The site on this sulfotransferase domain-containing protein from Mesorhizobium posed a mixed chemical problem. Its helices presented aromatic and aliphatic side chains that invited burial, alongside basic and polar groups that needed either water or hydrogen-bonding partners. A 65-residue helical minibinder had to accommodate both kinds of surface at once. All structures and effects described here came from prediction rather than measurement, and real binding may differ.

Target sequence: MQSRQKFVLIASPRTGSQALNRHLNQYDGMVMHGEVFNSGFVGLRHDYHEKMNLPRESVEVRDAEPEQFIARIFDDPAARFVGFHIFPEQTRPAILPVLEDESIKKLWLFRNPVASFVSLLEAEASGVWILHASEPLPAGVYRQKVHFDIDRFNEYLRDLNLFRTKIKSVLFETGQPYFPIHYSDIADPLVGNAIIAYLGGDQRLDHFEIDIVKPPPRPFVERIENYWEFTAYFRAISSEALYAFG

Starting binder sequence: MDEELELLIQLIEVLAIASEQGENLDEMIKSVSSEEFEKQAREMGYSEKTVEKLKALYEILKKKR

The predicted pose of the binder on its target:
């Protein structure tokens, strides 16, 4: 009898984690939950709210005994692979044993932090956090450019780096690897198949059913209201390099 | 497209993945050696020409710090 493989996806907002989640959930025996420790909701896979008798709003029940909640998620007889997302704001004390446990495999999703920060600003401005392939763009999405707040960007980088450093330190101290995934690869079935192989499976898919899509690519000049300030800030960082190339 | 801006944004991505500490870009640069930066850029699949440009820019940024 093959034992259940536990895993977590280490990620941050606006890295394509929901799309990756939908793609990985298409493999046989996969149960991949979302942001189960989100402060505002219990982000179980939609069919598990009823199965576990834990409505999405059951934040207080989850937080009363978070170690038991994690155990309930992982003790799933229907799953060959079971996991959930860990975001920066969701690294509470109950998560440390999960990170330290060498039997729980680690996936790590990355995106360019300038791109993810601009995407975050756009989601905040529009109220639209997910784009579905079957629907037209919601009214007002990307209608207005966003203001790139340099101080807020630096705070975003600081928080992201602190999160990454804490997790890398735990994985280093316990001798654990992780499987890196980049935003550009979240719809690639070859990458999905490699993830399944990393988790100990052998199923291969030729394609994913695409439900959640990346926003259409647009250059930063079309997305950032204060584009000249944005470019000036980054160019000031490299000003000595410009002389060297000149 | 501003090649210099694009290269700097690519550098920030490489640095953010390679970095193990730092509260801002300057501290991240201090924490990642040129050798580790170059290794990370190659692992991300950038062309050799782009890696050479990224490494050259990164070495200048490290000198400033």
């Amino acid at each position: 009898m093959q034992s259940r493989q536990k895993f977590v996806l280490i990620a941050s907002p606006r890295t394509g984690s929901q799309a990756l989640n939908r793609h990985l959930n298409q493999y046989d025996g996969m149960v991949m939950h979302g942001e189960v420790f989100n402060s505002g909701f219990v982000g179980l896979r939609h069919d598990y709210h009823e199965k576990m008798n834990l409505p999405r709003e059951s934040v207080e029940v989850r937080d009363a005994e978070p170690e038991q909640f994690i155990a309930r998620i992982f003790d799933d007889p229907a799953a060959r692979f079971v996991g959930f997302h860990i975001f920066p704001e969701q690294t509470r004390p109950a998560i440390l044993p999960v990170l330290e446990d060498e039997s729980i495999k680690k996936l790590w999703l990355f995106r360019n932090p300038v791109a993810s920060f601009v995407s975050l600003l756009e989601a905040e401005a529009s109220g639209v956090w997910i784009l579905h392939a079957s629907e037209p763009l919601p009214a007002g999405v990307y209608r207005q450019k966003v203001h790139f707040d340099i101080d807020r960007f630096n705070e975003y980088l600081r928080d992201l780096n602190l999160f990454r450093t804490k997790i890398k330190s735990v994985l280093f101290e316990t001798g654990q690897p992780y499987f890196p995934i980049h935003y550009s690869d979240i719809a690639d079935p070859l990458v999905g198949n490699a993830i399944i192989a990393y988790l100990g499976g052998d199923q291969r898919l030729d394609h994913f059913e695409i439900d959640i899509v990346k926003p259409p690519p647009r250059p930063f000049v079309e997305r950032i209201e204060n584009y000249w300030e944005f470019t000036a800030y980054f160019r000031a960082i490299s000003s000595e390099a410009l002389y060297a190339f000149g | 497209m501003d090649e210099e801006l694009e290269l700097l944004i690519q550098l920030i991505e490489v640095l953010a993945i390679a970095s193990e500490q730092g509260e801002n870009l300057d501290e991240m640069i201090k924490s990642v050696s040129s050798e580790e930066f170059e290794k990370q850029a190659r692992e991300m699949g950038y062309s050799e020409k782009t890696v050479e440009k990224l490494k050259a820019l990164y070495e200048i940024l490290k000198k400033k710090r």

In the starting model, binder helix 1 laid Leu5, Leu8, Ile9 and Ile12 against a patch that included target Val114, Phe220, Phe230 and Phe234. The following loop hydrogen-bonded to target Asn161, Thr165 and Lys168, while helices 2 and 4 added packing. Each mutant was made from, and compared with, the working design, meaning the best sequence up to that point.

## Mutant 1: A18K

Binder Ala18, at the end of helix 1, only grazed target Lys168. In the prediction, A18K appeared detrimental to binding, and it was set aside. The mutant could not be placed reliably on the target, possibly because a long cationic side chain was unwelcome beside another lysine.

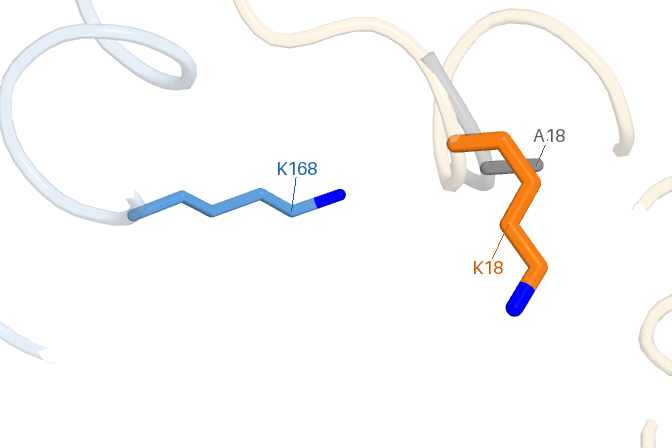
A18K is overlaid on the earlier design's pose near Lys168, with the old side chain gray, the new one orange and the target residue blue. Here and below, any dashes link polar atoms that lie close in one sampled model; only those that persist from model to model count as bonds in the text.

## Mutant 2: E20Y and R65K

Binder loop residue Glu20 made a backbone hydrogen bond to target Thr165, and the terminal Arg65 brushed target Ile237. Carrying E20Y and R65K, the binder formed a stronger predicted interaction and became the working design. Tyr20 kept the backbone bond and rested against target Lys168, whereas Lys65 found no lasting partner and binder Ile60 lost contact with target Glu240. A ring lying along the lysine's methylene groups could explain the gain, although this comparison did not separate the swaps.

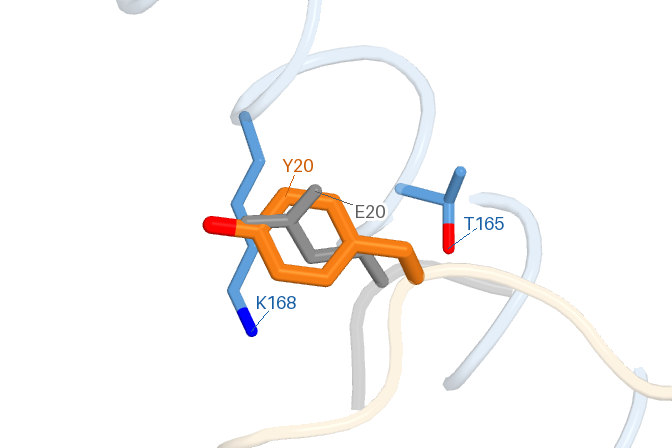
E20Y is shown with target Thr165 and Lys168.

## Mutant 3: E4Q

Glu4, in binder helix 1, hydrogen-bonded to target Ser238 and lay against Leu242. Between the working design and the E4Q mutant, the better predicted binder was the working design. Gln4 lost the hydrogen bond and only skimmed target Arg235 and Leu242, suggesting that the carboxylate, a stronger acceptor than the amide, suited this spot better.

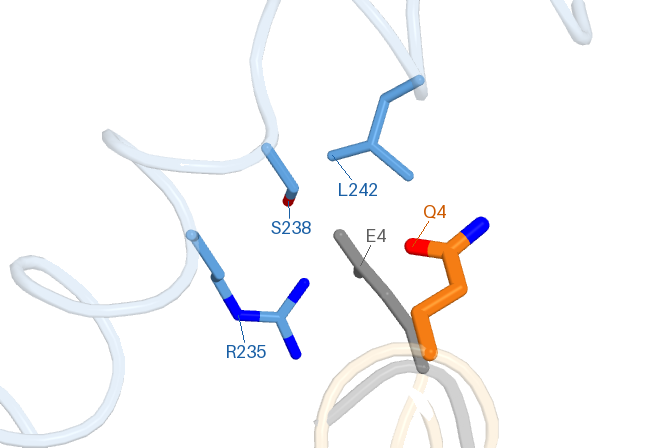
E4Q is shown with target Arg235, Ser238 and Leu242.

## Mutant 4: A18K

A18K was next made in the binder containing Tyr20, where Ala18 still lay at the fringe of target Lys168. Predicted affinity fell sharply, and the swap was dropped. No dependable arrangement of the complex emerged, so crowding and charge repulsion remained conjectures.

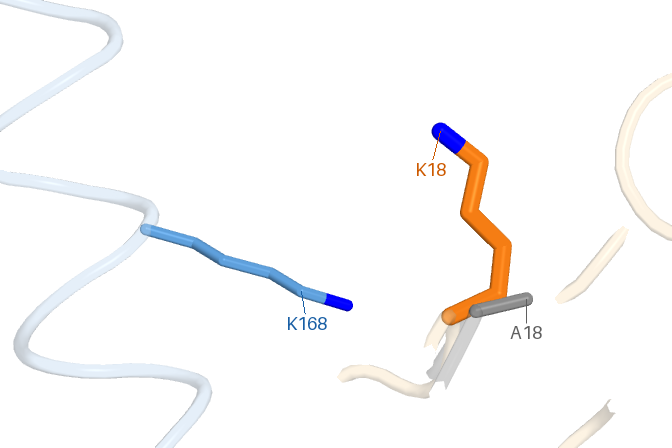
A18K is superimposed on the earlier design's pose beside target Lys168.

## Mutant 5: L5P and E23L

Leu5, in binder helix 1, nestled against target Phe230, Thr231 and Phe234, while loop residue Glu23 leaned on target Arg158. With L5P and E23L, modelled binding was far weaker than in the working design, which was retained. The mutant's position was uncertain. Proline may have distorted the helix, and leucine removed a negative charge beside an arginine, so either swap could have been responsible.

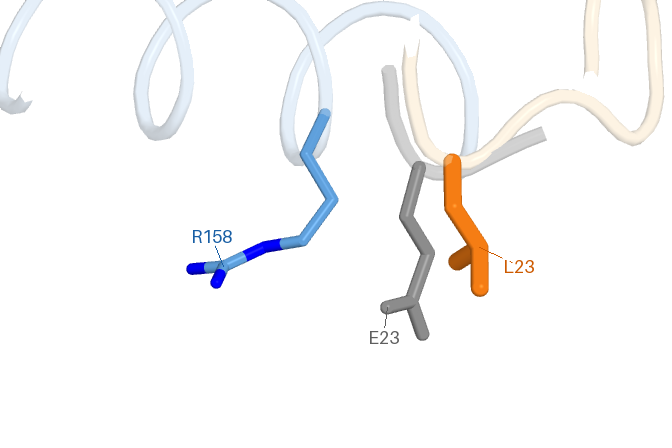
E23L is laid onto the earlier design's pose next to target Arg158.

## Mutant 6: E4Q and L61Y

Binder Glu4 engaged target Ser238 and Leu242, and Leu61 in helix 4 touched target Ile237. Together, E4Q and L61Y appeared severely detrimental to predicted binding, and neither was kept. The model gave no trustworthy placement. Because E4Q alone had cost less, the bulky tyrosine probably added a penalty of its own.

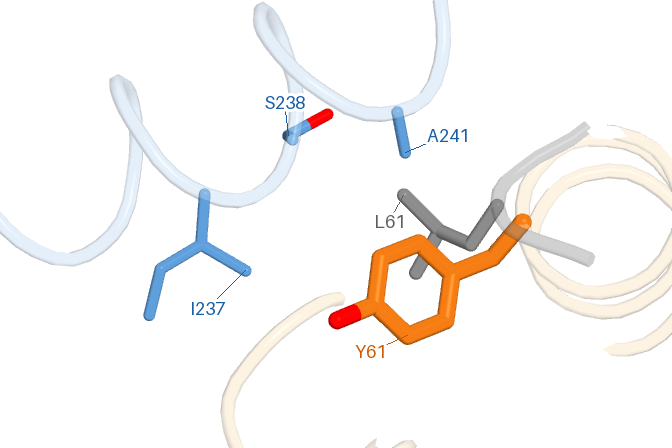
L61Y is shown with target Ile237, Ser238 and Ala241.

## Mutant 7: Q21Y and M28T

The backbone of binder loop residue Gln21 hydrogen-bonded to target Asn161, and Met28 in helix 2 covered target Leu157 and Asn161. Carrying Q21Y and M28T, the binder was expected to interact much more weakly, so the working design stood. No convincing complex was obtained. Threonine may have been too short to replace methionine, or tyrosine may have disturbed the loop.

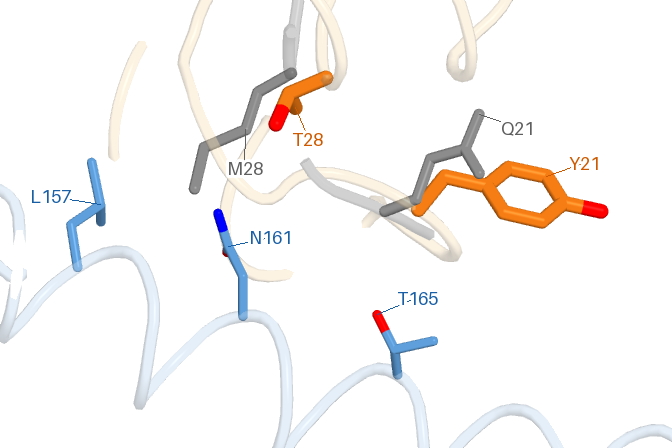
Q21Y and M28T are shown with target Leu157, Asn161 and Thr165.

## Mutant 8: D2L and I9V

In binder helix 1, Asp2 formed a salt bridge with target Arg235, while Ile9 made a backbone hydrogen bond to target Asn112 and sat among Val114, Phe220 and Phe230. Set against the mutant with D2L and I9V, the working design remained by far the better predicted binder. The new contacts could not be assigned. Loss of the ion pair, poorer filling of the hydrophobic patch by valine, or both could account for the decline.

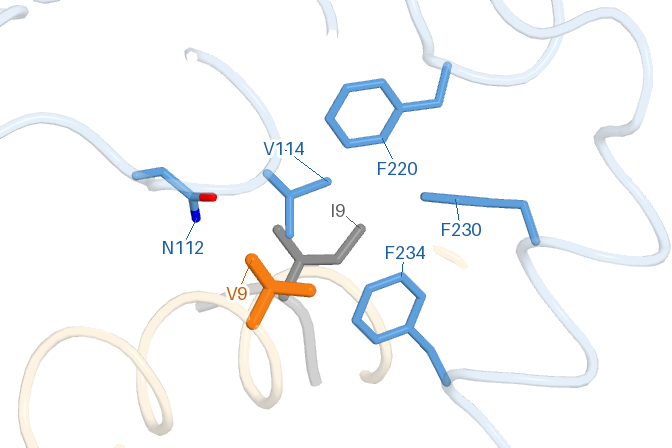
I9V is shown with target Asn112, Val114, Phe220, Phe230 and Phe234.

## Mutant 9: A18L

A18L placed leucine where binder Ala18 had made glancing contact with target Lys168. Computed affinity dropped steeply, and alanine was retained. The binding geometry was again unresolved. Since neutral leucine and charged lysine both fared poorly, size seemed a likelier common cause than charge.

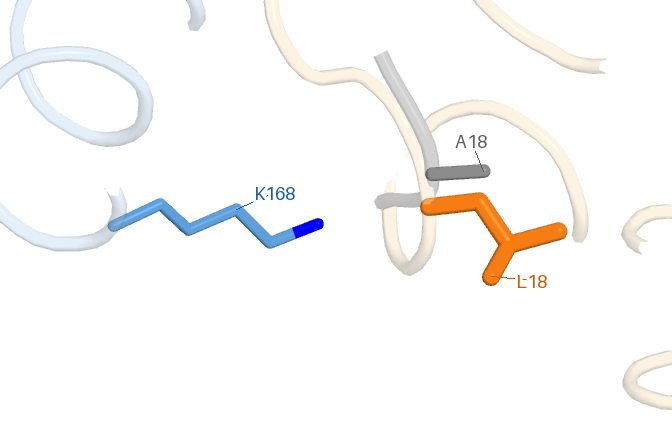
A18L is shown beside target Lys168.

## Mutant 10: Q21N and M28I

Binder Gln21 held target Asn161 through its backbone, and Met28 spanned target Leu157 and Asn161. In the mutant with Q21N and M28I, predicted binding was weaker, and the pair was discarded. Asn21 lost the backbone bond and merely brushed target Thr165, while Ile28 reached only Asn161. Elsewhere, binder Leu25 gained contact with target Ile237 and binder Ile9 lost target Phe230. The shorter side chains may have shifted the binder's seating, but their effects could not be separated.

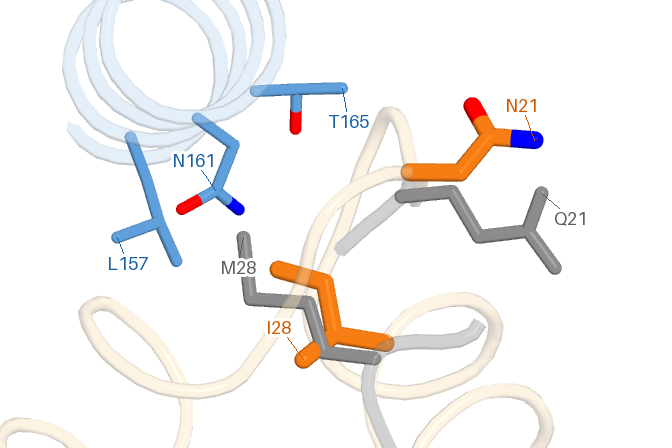
M28I and Q21N are shown with target Leu157, Asn161 and Thr165.

## Mutant 11: Y20K

Binder Tyr20 combined a backbone bond to target Thr165 with packing against Lys168. Y20K appeared detrimental to modelled binding, so tyrosine stayed. Lys20 preserved the bond but not the packing, and binder Leu5 parted from target Phe234. This supported a role for the ring, although repulsion between the lysines may also have contributed.

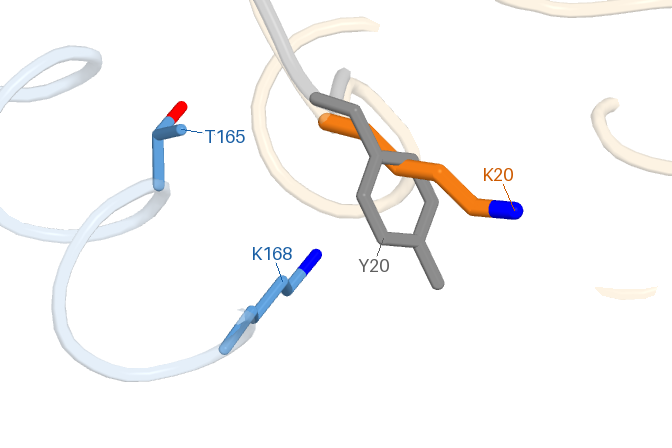
Y20K is shown with target Thr165 and Lys168.

## Mutant 12: A16S and L61A

Ala16, in binder helix 1, made a backbone hydrogen bond to target Arg164, and Leu61 in helix 4 rested on target Ile237. Carrying A16S and L61A, the binder formed a much stronger predicted interaction and became the working design. Ser16 kept the backbone bond and added a side-chain bond to Arg164, while Ala61 still reached Ile237.

Packing also shifted elsewhere. Binder Leu8 moved from target Ser238 to Arg235, and binder Ile12 and Leu25 gained target Ile237 and Tyr233, respectively. Binder Glu4 lost target Leu242, and binder Leu5 lost target Phe234. The hydroxyl may have anchored helix 1 while the smaller alanine let the binder settle, but neither swap was tested alone.

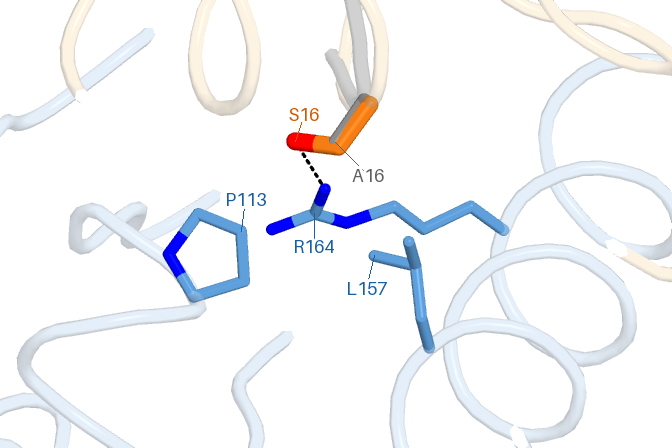
A16S is shown with target Pro113, Leu157 and Arg164.

## Mutant 13: Q10A and Y20G

Gln10, in binder helix 1, scarcely reached target Asn112, whereas Tyr20 engaged target Thr165 and Lys168. Of the working design and the mutant with Q10A and Y20G, the former was predicted to bind far better and was kept. The mutant had no well-defined placement. Glycine removed the ring and probably loosened the loop, though a contribution from Q10A could not be excluded.

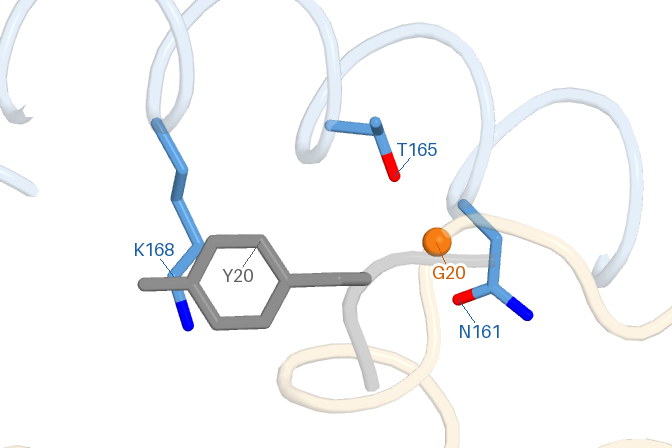
Y20G is shown with target Asn161, Thr165 and Lys168.

## Mutant 14: K65R

K65R restored the starting residue at the binder's C-terminus, where Lys65 had no persistent target contact. Predicted affinity rose, and the swap was carried forward. Arg65 hydrogen-bonded to the backbone of target Ile237, and binder Lys64 gained packing against target Ser238 and Ser239. The guanidinium group probably reached the backbone carbonyl more readily than lysine's amine. This also suggested that E20Y had driven the gain in mutant 2, although the surrounding sequence had since changed.

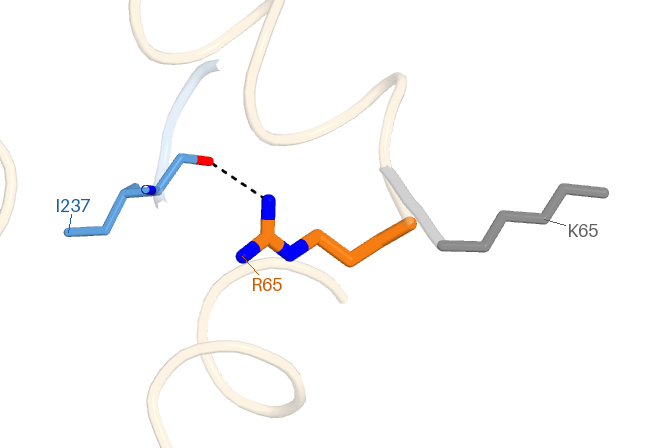
K65R is shown with target Ile237.

## Mutant 15: L8W

Leu8, in binder helix 1, lay along target Arg235. In the L8W mutant, computed binding was weaker than in the working design, so leucine remained. Trp8 instead contacted target Ile237 and Ser238, and binder Ala61 lost its contact with Ile237. The large indole may have competed with helix 4 for the same surface.

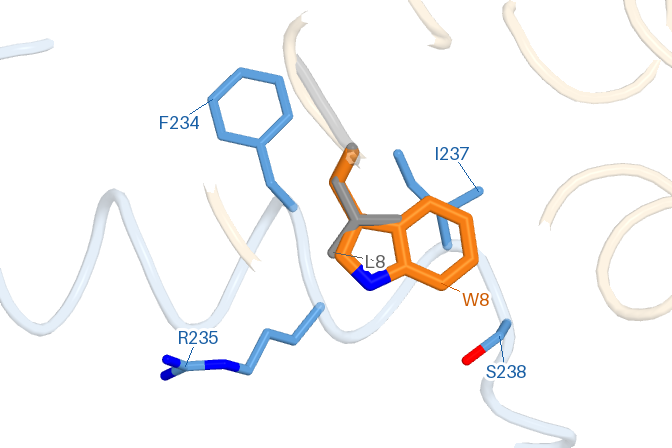
L8W is shown with target Phe234, Arg235, Ile237 and Ser238.

## The resulting design and the site's preferences

The best design overall was mutant 14, which differed from the start by A16S, E20Y and L61A. It was predicted to bind far better than the starting binder, and its interface was modelled with confidence.

Final binder sequence: MDEELELLIQLIEVLSIASYQGENLDEMIKSVSSEEFEKQAREMGYSEKTVEKLKALYEIAKKKR

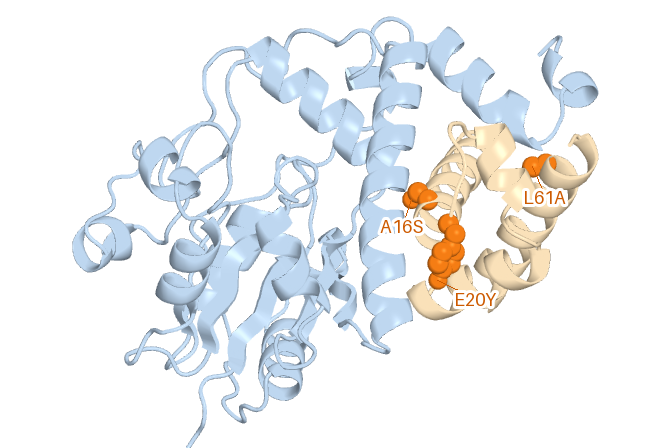
The whole final complex is shown with the target pale blue, the binder pale orange and the side chains that differ from the start as orange spheres.

The predictions favored an aliphatic face on binder helix 1, with Leu5, Ile9 and Ile12 against the target's hydrophobic patch and Leu8 along target Arg235. Polar side chains flanked this face: binder Glu4 bonded to target Tyr243 in the final model, Glu13 to the backbone of target Asn112, and Ser16 to target Arg164. In the binder's loop, the preferred arrangement kept backbone bonds from residues 19 to 22 to target Asn161, Thr165 and Lys168, with an aromatic ring at position 20. Binder Leu25 and Met28 covered target Leu157, while a small residue at 61 and arginine at 65 met target Ile237. The support for Ser16 and Ala61 applied to them only as a pair.

The predictions disfavored enlarging binder Ala18, placing tryptophan at 8, replacing the carboxylate at 4 with an amide, and putting lysine at 20. With less certainty, because the swaps came in pairs, they also argued against proline in helix 1, glycine at 20, tyrosine at 61, shorter side chains at 9 or 28, replacement of Gln21, and removal of the acidic residues at 2 and 23 that faced target arginines.